# Fitting an antibody to a CsbD-like protein

The target is a bacterial CsbD-like domain-containing protein: MNTDIIEGNWKVLKGEVQKKWGKLTNDHLDQVEGSRTKLSGLIQKNYGLATDVADKQIAEWEAEREKAEKSP

The starting binder is an antibody Fv: VH: EVKLEESGGGLVQPGGSMKLSCAASGFEFEFFEMDWVRQSPEKGLEWVAEIDNKFHGYAIHYAESVKGRFTVSRDDSKSSVYLQMNSLRAEDTGIYYCSGLQLFYWGQGTLVTVSA VL: QVVLTQSPGIMSASPGEKVTITCSASSSVSLMYWFQQKPGTSPKLWIYSTSKLVSGVPARFRGSGSGTSYSLTISRMEAEDAATYYCQQSDPTSTTFGGGTKLEIK

Predicted starting complex, target first:
Amino acid sequence: MNTDIIEGNWKVLKGEVQKKWGKLTNDHLDQVEGSRTKLSGLIQKNYGLATDVADKQIAEWEAEREKAEKSP
Amino acid sequence: EVKLEESGGGLVQPGGSMKLSCAASGFEFEFFEMDWVRQSPEKGLEWVAEIDNKFHGYAIHYAESVKGRFTVSRDDSKSSVYLQMNSLRAEDTGIYYCSGLQLFYWGQGTLVTVSA
Amino acid sequence: QVVLTQSPGIMSASPGEKVTITCSASSSVSLMYWFQQKPGTSPKLWIYSTSKLVSGVPARFRGSGSGTSYSLTISRMEAEDAATYYCQQSDPTSTTFGGGTKLEIK
Repeated sequence: MNTDIIEGNWKVLKGEVQKKWGKLTNDHLDQVEGSRTKLSGLIQKNYGLATDVADKQIAEWEAEREKAEKSP
Repeated sequence: EVKLEESGGGLVQPGGSMKLSCAASGFEFEFFEMDWVRQSPEKGLEWVAEIDNKFHGYAIHYAESVKGRFTVSRDDSKSSVYLQMNSLRAEDTGIYYCSGLQLFYWGQGTLVTVSA
Repeated sequence: QVVLTQSPGIMSASPGEKVTITCSASSSVSLMYWFQQKPGTSPKLWIYSTSKLVSGVPARFRGSGSGTSYSLTISRMEAEDAATYYCQQSDPTSTTFGGGTKLEIK
């Protein structure tokens, strides 16, 4: 199982991330640069979430995306 | 501080109806999905329903055991989620929890007893 | 739907003992979650994404596993760890819980 899809595919996934977390602006998303840690920080800040809450949100989204890619 | 508070439980006869409410605070409610989960000694924890946020079209999913009998809804202006329960059965007896942010936060639960 | 089977259903451990609780899934899952529940309280998320501890959970707890086999381990049992533990998994439209493991202190 591969859960690092953000780090490997950020340019492609940026639009899908914005659909999921619509409070993040294009400028926010440009700052991420494939860093899962930076994405987590932006979600924490813009949504007012604790670190583990934001991390869980990202992990579940990653798993969902991985399943979608394997079942076209 | 995230807080979820369920209300509306009580005693009801089989075939009856009941509406549960959950008031949320301490987070930006309109951006997150909400869930109902119930617990009984016989079946343990059982997911019941979810309702997604407005940016995902308020998408709704139900456990097969409650489909057609239960309706989940939300009111973002009141930061509240509701569970309308119809055609209640003895097996629906349990503590009903409101939960949010993908089951991260839970309320204290409200007891529903379905008994003749 | 994915059925989660926990083992054992009930167990006791003395202070300082290593505890291992298992959760077996009827088909492969991506991530496993664990909840702790004490009598008269709601479940609390304890371990998320298989191995990550929720803030405030003592470091003696460990989550591990993949595929169909997952576990929660306590390296050294403490009295406050006595509780019921549930495993949980989610697909986008399917959430299921294990039947629980009641952990008691000797």

The site is mostly helical, taking in target residues from Asn46 to Lys67 and a smaller patch from Lys19 to Lys23. Binder residues are marked HC (heavy chain) or LC (light chain) and numbered sequentially along each chain; unmarked residues are the target's. Every structure and effect on binding here is computed rather than measured. Each variant is built on the best design so far, the template, and compared with it.

## 1. LC positions 33, 48 and 49

We swap LC tyrosine 33 to arginine, LC tyrosine 48 to phenylalanine and LC serine 49 to glutamine. Both tyrosines lie against Lys56; LC Tyr33 also hydrogen-bonds to Glu60, LC Tyr48 touches Asp52 and Asp55, and LC Ser49 grazes Ala59. Is this variant predicted to bind more weakly than the template, or more strongly?

Far more weakly, according to the prediction. No reliable binding arrangement emerges. Arginine beside Lys56 may cause repulsion, but the three effects cannot be separated.

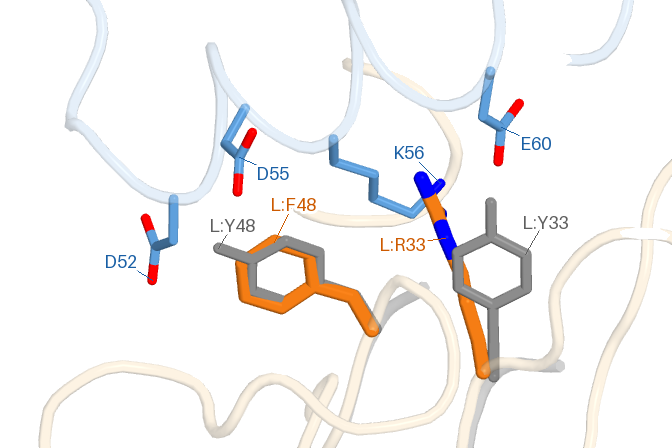
LC tyrosine 48 to phenylalanine and LC tyrosine 33 to arginine, overlaid on the template's pose, with old side chains gray, new ones orange and target Asp52, Asp55, Lys56 and Glu60 blue. Dashes in these pictures mark polar contacts in a single prediction; the text follows the consensus of the predictions, so the two can differ.

## 2. HC position 105

HC Tyr105 rests against Val53. Does swapping HC tyrosine 105 to phenylalanine weaken the modelled interaction?

No, the predicted interaction is essentially unaffected, and the template stays. The ring still meets Val53, so the hydroxyl appears dispensable.

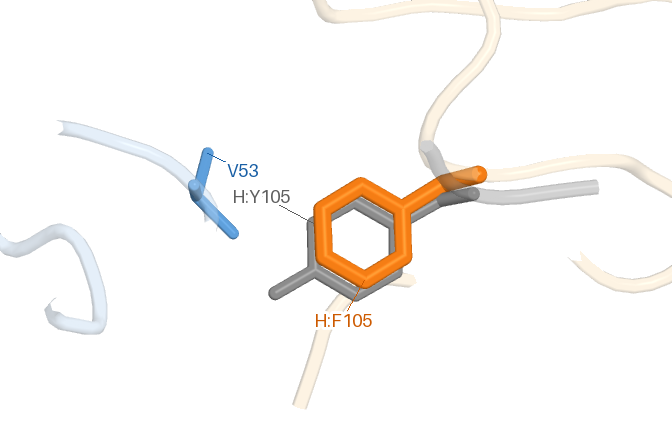
HC tyrosine 105 to phenylalanine, beside target Val53.

## 3. HC positions 28 and 104, LC position 55

We swap HC glutamate 28 to tyrosine, HC phenylalanine 104 to tyrosine and LC serine 55 to glycine. The glutamate forms a salt bridge with Lys23, the phenylalanine covers Asp52, Val53 and Lys56, and the serine's backbone hydrogen-bonds to Asp52. Do these swaps reduce the computed affinity?

Yes, predicted affinity falls sharply, and the binder cannot be placed with confidence. A lost charge pair, a crowded hydroxyl or a looser loop could each contribute.

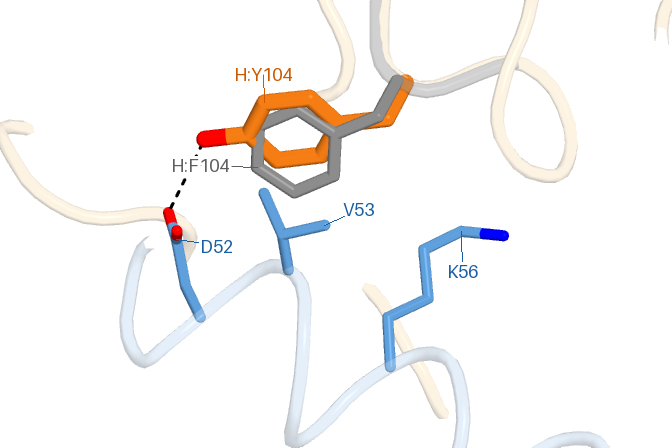
HC phenylalanine 104 to tyrosine, with target Asp52, Val53 and Lys56.

## 4. HC position 28, LC position 48

HC Glu28 pairs with Lys23, while LC Tyr48 touches Asp52, Asp55 and Lys56. What affinity change is expected from HC glutamate 28 to proline with LC tyrosine 48 to methionine?

None to speak of, so neither swap is kept. Proline meets Tyr47, and methionine retains only Asp52. HC Phe32 gains contact with Gln57 as HC Phe104 loses Lys56. The salt bridge seems expendable here, perhaps offset by new packing.

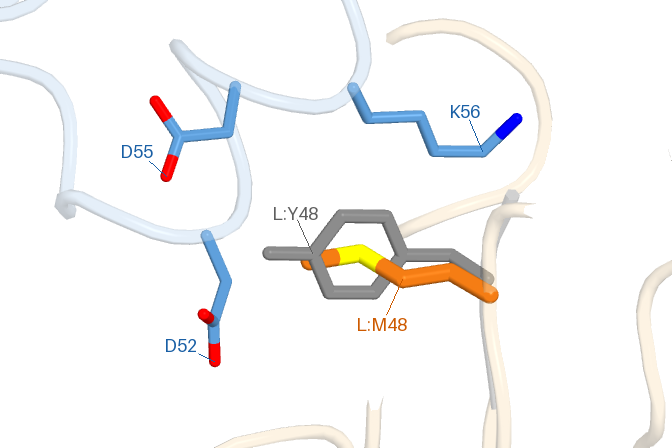
LC tyrosine 48 to methionine, with target Asp52, Asp55 and Lys56.

## 5. HC position 31

HC Phe31 sits against Lys23 and Tyr47. Does HC phenylalanine 31 to leucine make the binder less effective?

Yes, much less effective in the prediction, which finds no dependable pose. Leucine is also hydrophobic, so this patch probably needs the broad, flat face of an aromatic ring.

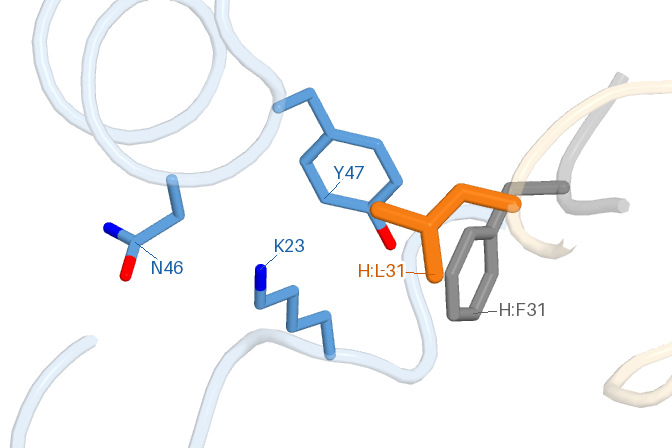
HC phenylalanine 31 to leucine, with target Lys23, Asn46 and Tyr47.

## 6. LC positions 30 and 55

LC Ser30 only brushes Ala63 and Lys67, and LC Ser55 bonds to Asp52 through its own backbone. What is the likely effect of LC serine 30 to glutamine with LC serine 55 to asparagine?

A predicted gain in binding, and this variant becomes the template. Glutamine lies against Ala63 and hydrogen-bonds to its backbone. Asparagine keeps the backbone bond and adds hydrogen bonds to Thr51 and Asp52. Elsewhere, HC Phe32 gains Gln57 and LC Leu31 loses Ala59. Longer polar side chains seem to reach partners that serine cannot, though neither swap can be credited alone.

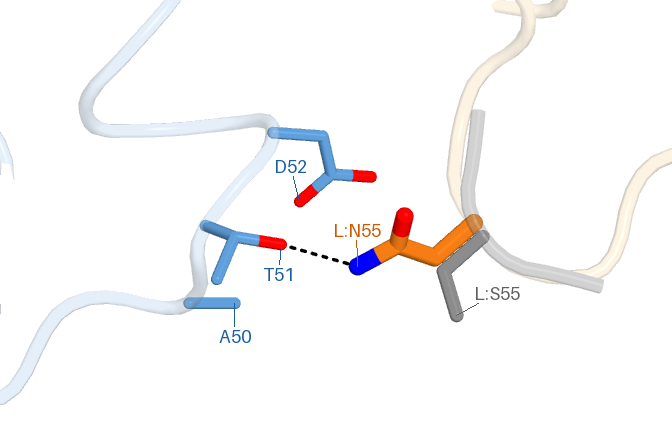
LC serine 55 to asparagine, with target Ala50, Thr51 and Asp52.

## 7. HC position 31, LC position 30

We swap HC phenylalanine 31 to tyrosine and LC glutamine 30 to valine. The old ring touches Lys23 and Tyr47, and the glutamine bonds to Ala63. Would predicted binding be weaker or stronger?

Probably neither, and the template stands. Tyrosine keeps both contacts, consistent with an aromatic preference. Valine trades Ala63 for packing against Lys67, suggesting that the glutamine's hydrogen bond is replaceable.

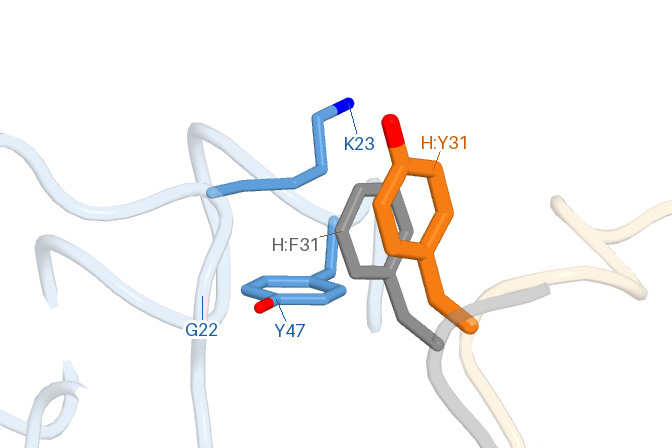
HC phenylalanine 31 to tyrosine, with target Gly22, Lys23 and Tyr47.

## 8. LC position 49

LC Ser49 just reaches Ala59. Does LC serine 49 to arginine weaken the predicted interaction?

Yes, the modelled interaction weakens. Arginine packs against Ala59 but brings its positive charge near Arg36. LC Lys52 no longer sits near Arg36 and loses a salt bridge to Asp55. The electrostatic costs plausibly outweigh new contacts from HC His56 to the Lys19 backbone and from LC Leu31 to Ala59.

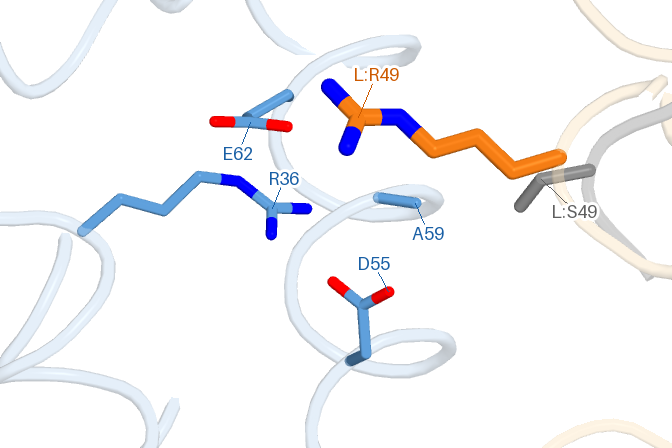
LC serine 49 to arginine, with target Arg36, Asp55, Ala59 and Glu62.

## 9. HC positions 101 and 105, LC position 48

We swap HC leucine 101 to alanine, HC tyrosine 105 to valine and LC tyrosine 48 to isoleucine. Both HC residues touch Val53, and the leucine also meets Leu49. LC Tyr48 spans Asp52, Asp55 and Lys56, now hydrogen-bonding to Asp55. Does this reduce the expected affinity?

Yes, computed affinity drops steeply, leaving no trustworthy pose. Shrinking three side chains together probably removes too much packing surface.

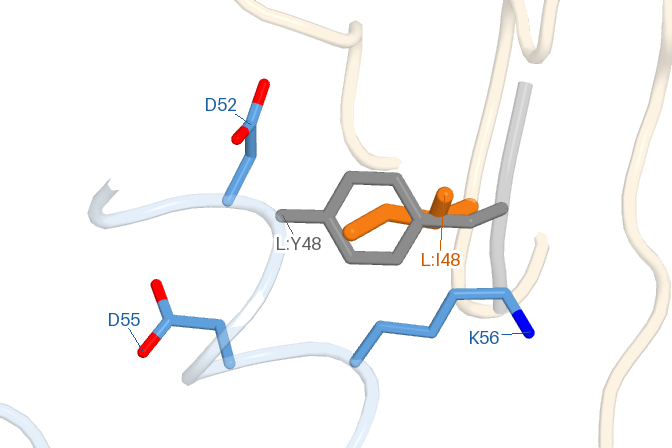
LC tyrosine 48 to isoleucine, with target Asp52, Asp55 and Lys56.

## 10. LC positions 49 and 55

LC Ser49 skims Ala59, and LC Asn55 bonds to Thr51 and Asp52. What affinity change is expected from LC serine 49 to valine with LC asparagine 55 to phenylalanine?

A large predicted decrease, with the binder's placement uncertain. Phenylalanine cannot make asparagine's side-chain hydrogen bonds, a plausible cause, although valine may contribute.

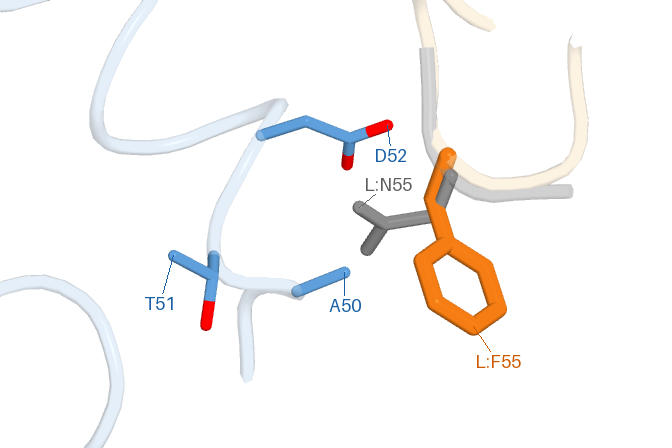
LC asparagine 55 to phenylalanine, with target Ala50, Thr51 and Asp52.

## 11. HC position 104, LC position 91

HC Phe104 covers Asp52, Val53 and Lys56, while LC Asp91 forms a salt bridge with Lys67. Do HC phenylalanine 104 to leucine and LC aspartate 91 to serine make the binder less effective?

Yes, it is predicted to be far less effective, and no convincing complex forms. Losing the ring, the charge or both may be responsible.

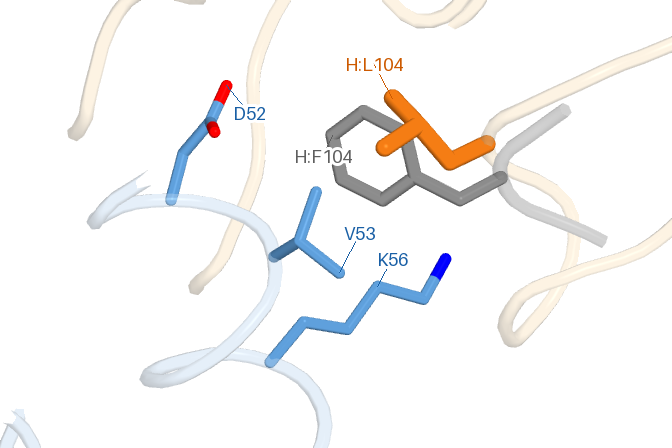
HC phenylalanine 104 to leucine, with target Asp52, Val53 and Lys56.

## 12. LC positions 33 and 48

LC Tyr33 and LC Tyr48 both touch Lys56, and hydrogen-bond to Glu60 and Asp55 respectively. What is the likely effect of LC tyrosine 33 to phenylalanine with LC tyrosine 48 to glycine?

A large predicted loss in binding, with no settled pose. Both hydroxyls and one ring disappear, which may leave this charged stretch of helix poorly held.

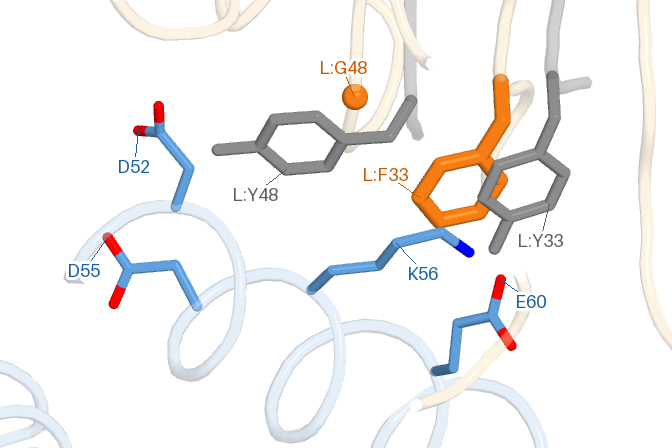
LC tyrosine 33 to phenylalanine and LC tyrosine 48 to glycine, with target Asp52, Asp55, Lys56 and Glu60.

## 13. HC position 56

HC His56 lightly touches Lys19 and Lys20. Would HC histidine 56 to tryptophan make predicted binding weaker or stronger?

Weaker, most likely. Tryptophan leans on Lys20, but LC Gln30 stops packing against Ala63. Added bulk at one edge may disturb the fit at another.

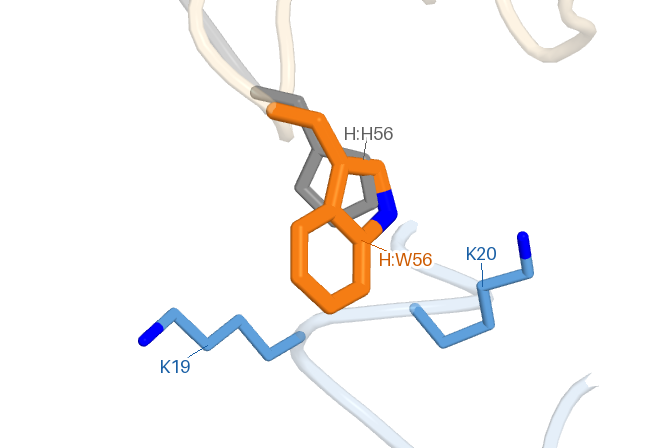
HC histidine 56 to tryptophan, with target Lys19 and Lys20.

## 14. HC position 102

HC Gln102 lies against Gln57 and Glu60, hydrogen-bonding to Gln57 and, through its own backbone, to Lys56. Does HC glutamine 102 to threonine weaken the modelled interaction?

No, the predicted interaction tightens, and threonine joins the template. It keeps the backbone bond and exchanges Gln57 for side-chain hydrogen bonds to Lys56 and Glu60. Its short side chain may hold a hydroxyl between these partners with less flexibility to lose.

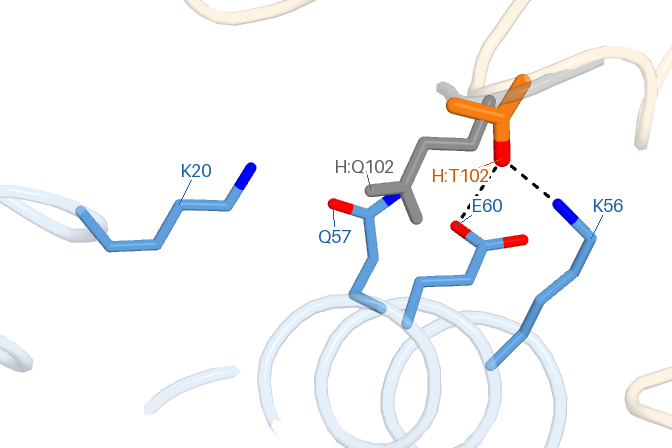
HC glutamine 102 to threonine, with target Lys20, Lys56, Gln57 and Glu60.

## 15. HC position 55, LC positions 92 and 95

We swap HC phenylalanine 55 to leucine, LC proline 92 to lysine and LC threonine 95 to valine. None of the old residues touches the target consistently. Does this reduce the computed affinity?

No, predicted affinity rises, and all three are kept. HC Leu55 merely grazes Gly22 and the others still lack steady partners, so the contacts do not explain the gain.

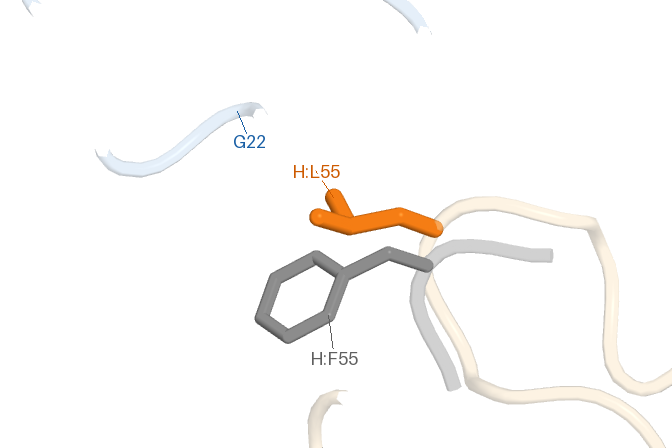
HC phenylalanine 55 to leucine, near target Gly22.

## What this target wants

The best design carries HC Leu55, HC Thr102, LC Gln30, LC Asn55, LC Lys92 and LC Val95: VH: EVKLEESGGGLVQPGGSMKLSCAASGFEFEFFEMDWVRQSPEKGLEWVAEIDNKLHGYAIHYAESVKGRFTVSRDDSKSSVYLQMNSLRAEDTGIYYCSGLTLFYWGQGTLVTVSA VL: QVVLTQSPGIMSASPGEKVTITCSASSSVQLMYWFQQKPGTSPKLWIYSTSKLVNGVPARFRGSGSGTSYSLTISRMEAEDAATYYCQQSDKTSVTFGGGTKLEIK

It is predicted to bind far better than the start, with moderate confidence in the modelled interface.

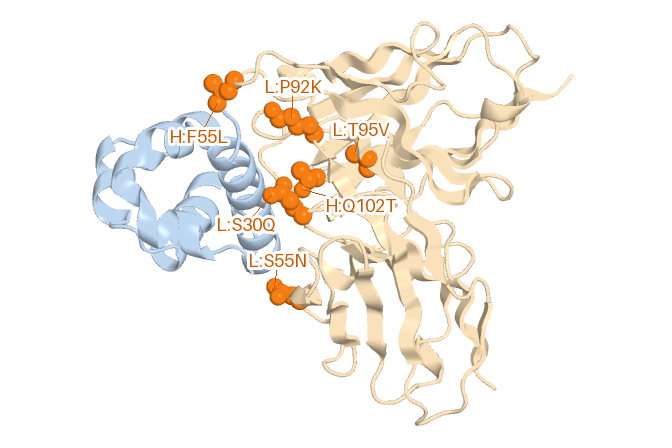
The final complex, with the target pale blue, the binder pale orange and side chains that differ from the start as orange spheres.

The predictions favor an aromatic ring at HC 31 against Lys23 and Tyr47, and hydrophobic cover over Leu49 and Val53 from HC Phe32, HC Leu101, HC Phe104 and a ring at HC 105. Around Lys56 and Glu60, they favor a compact hydroxyl at HC 102 and keeping LC Tyr33, with tyrosine or possibly methionine at LC 48. They also favor an amide at LC 55 for Thr51 and Asp52, and retaining LC Asp91 opposite Lys67. Only the preferences at HC 31, 102 and 105 rest on single swaps; the rest are inferred from combined swaps or contacts.

The predictions argue against arginine at LC 49 near Arg36, tryptophan's bulk at HC 56, and trimming several packing side chains at once.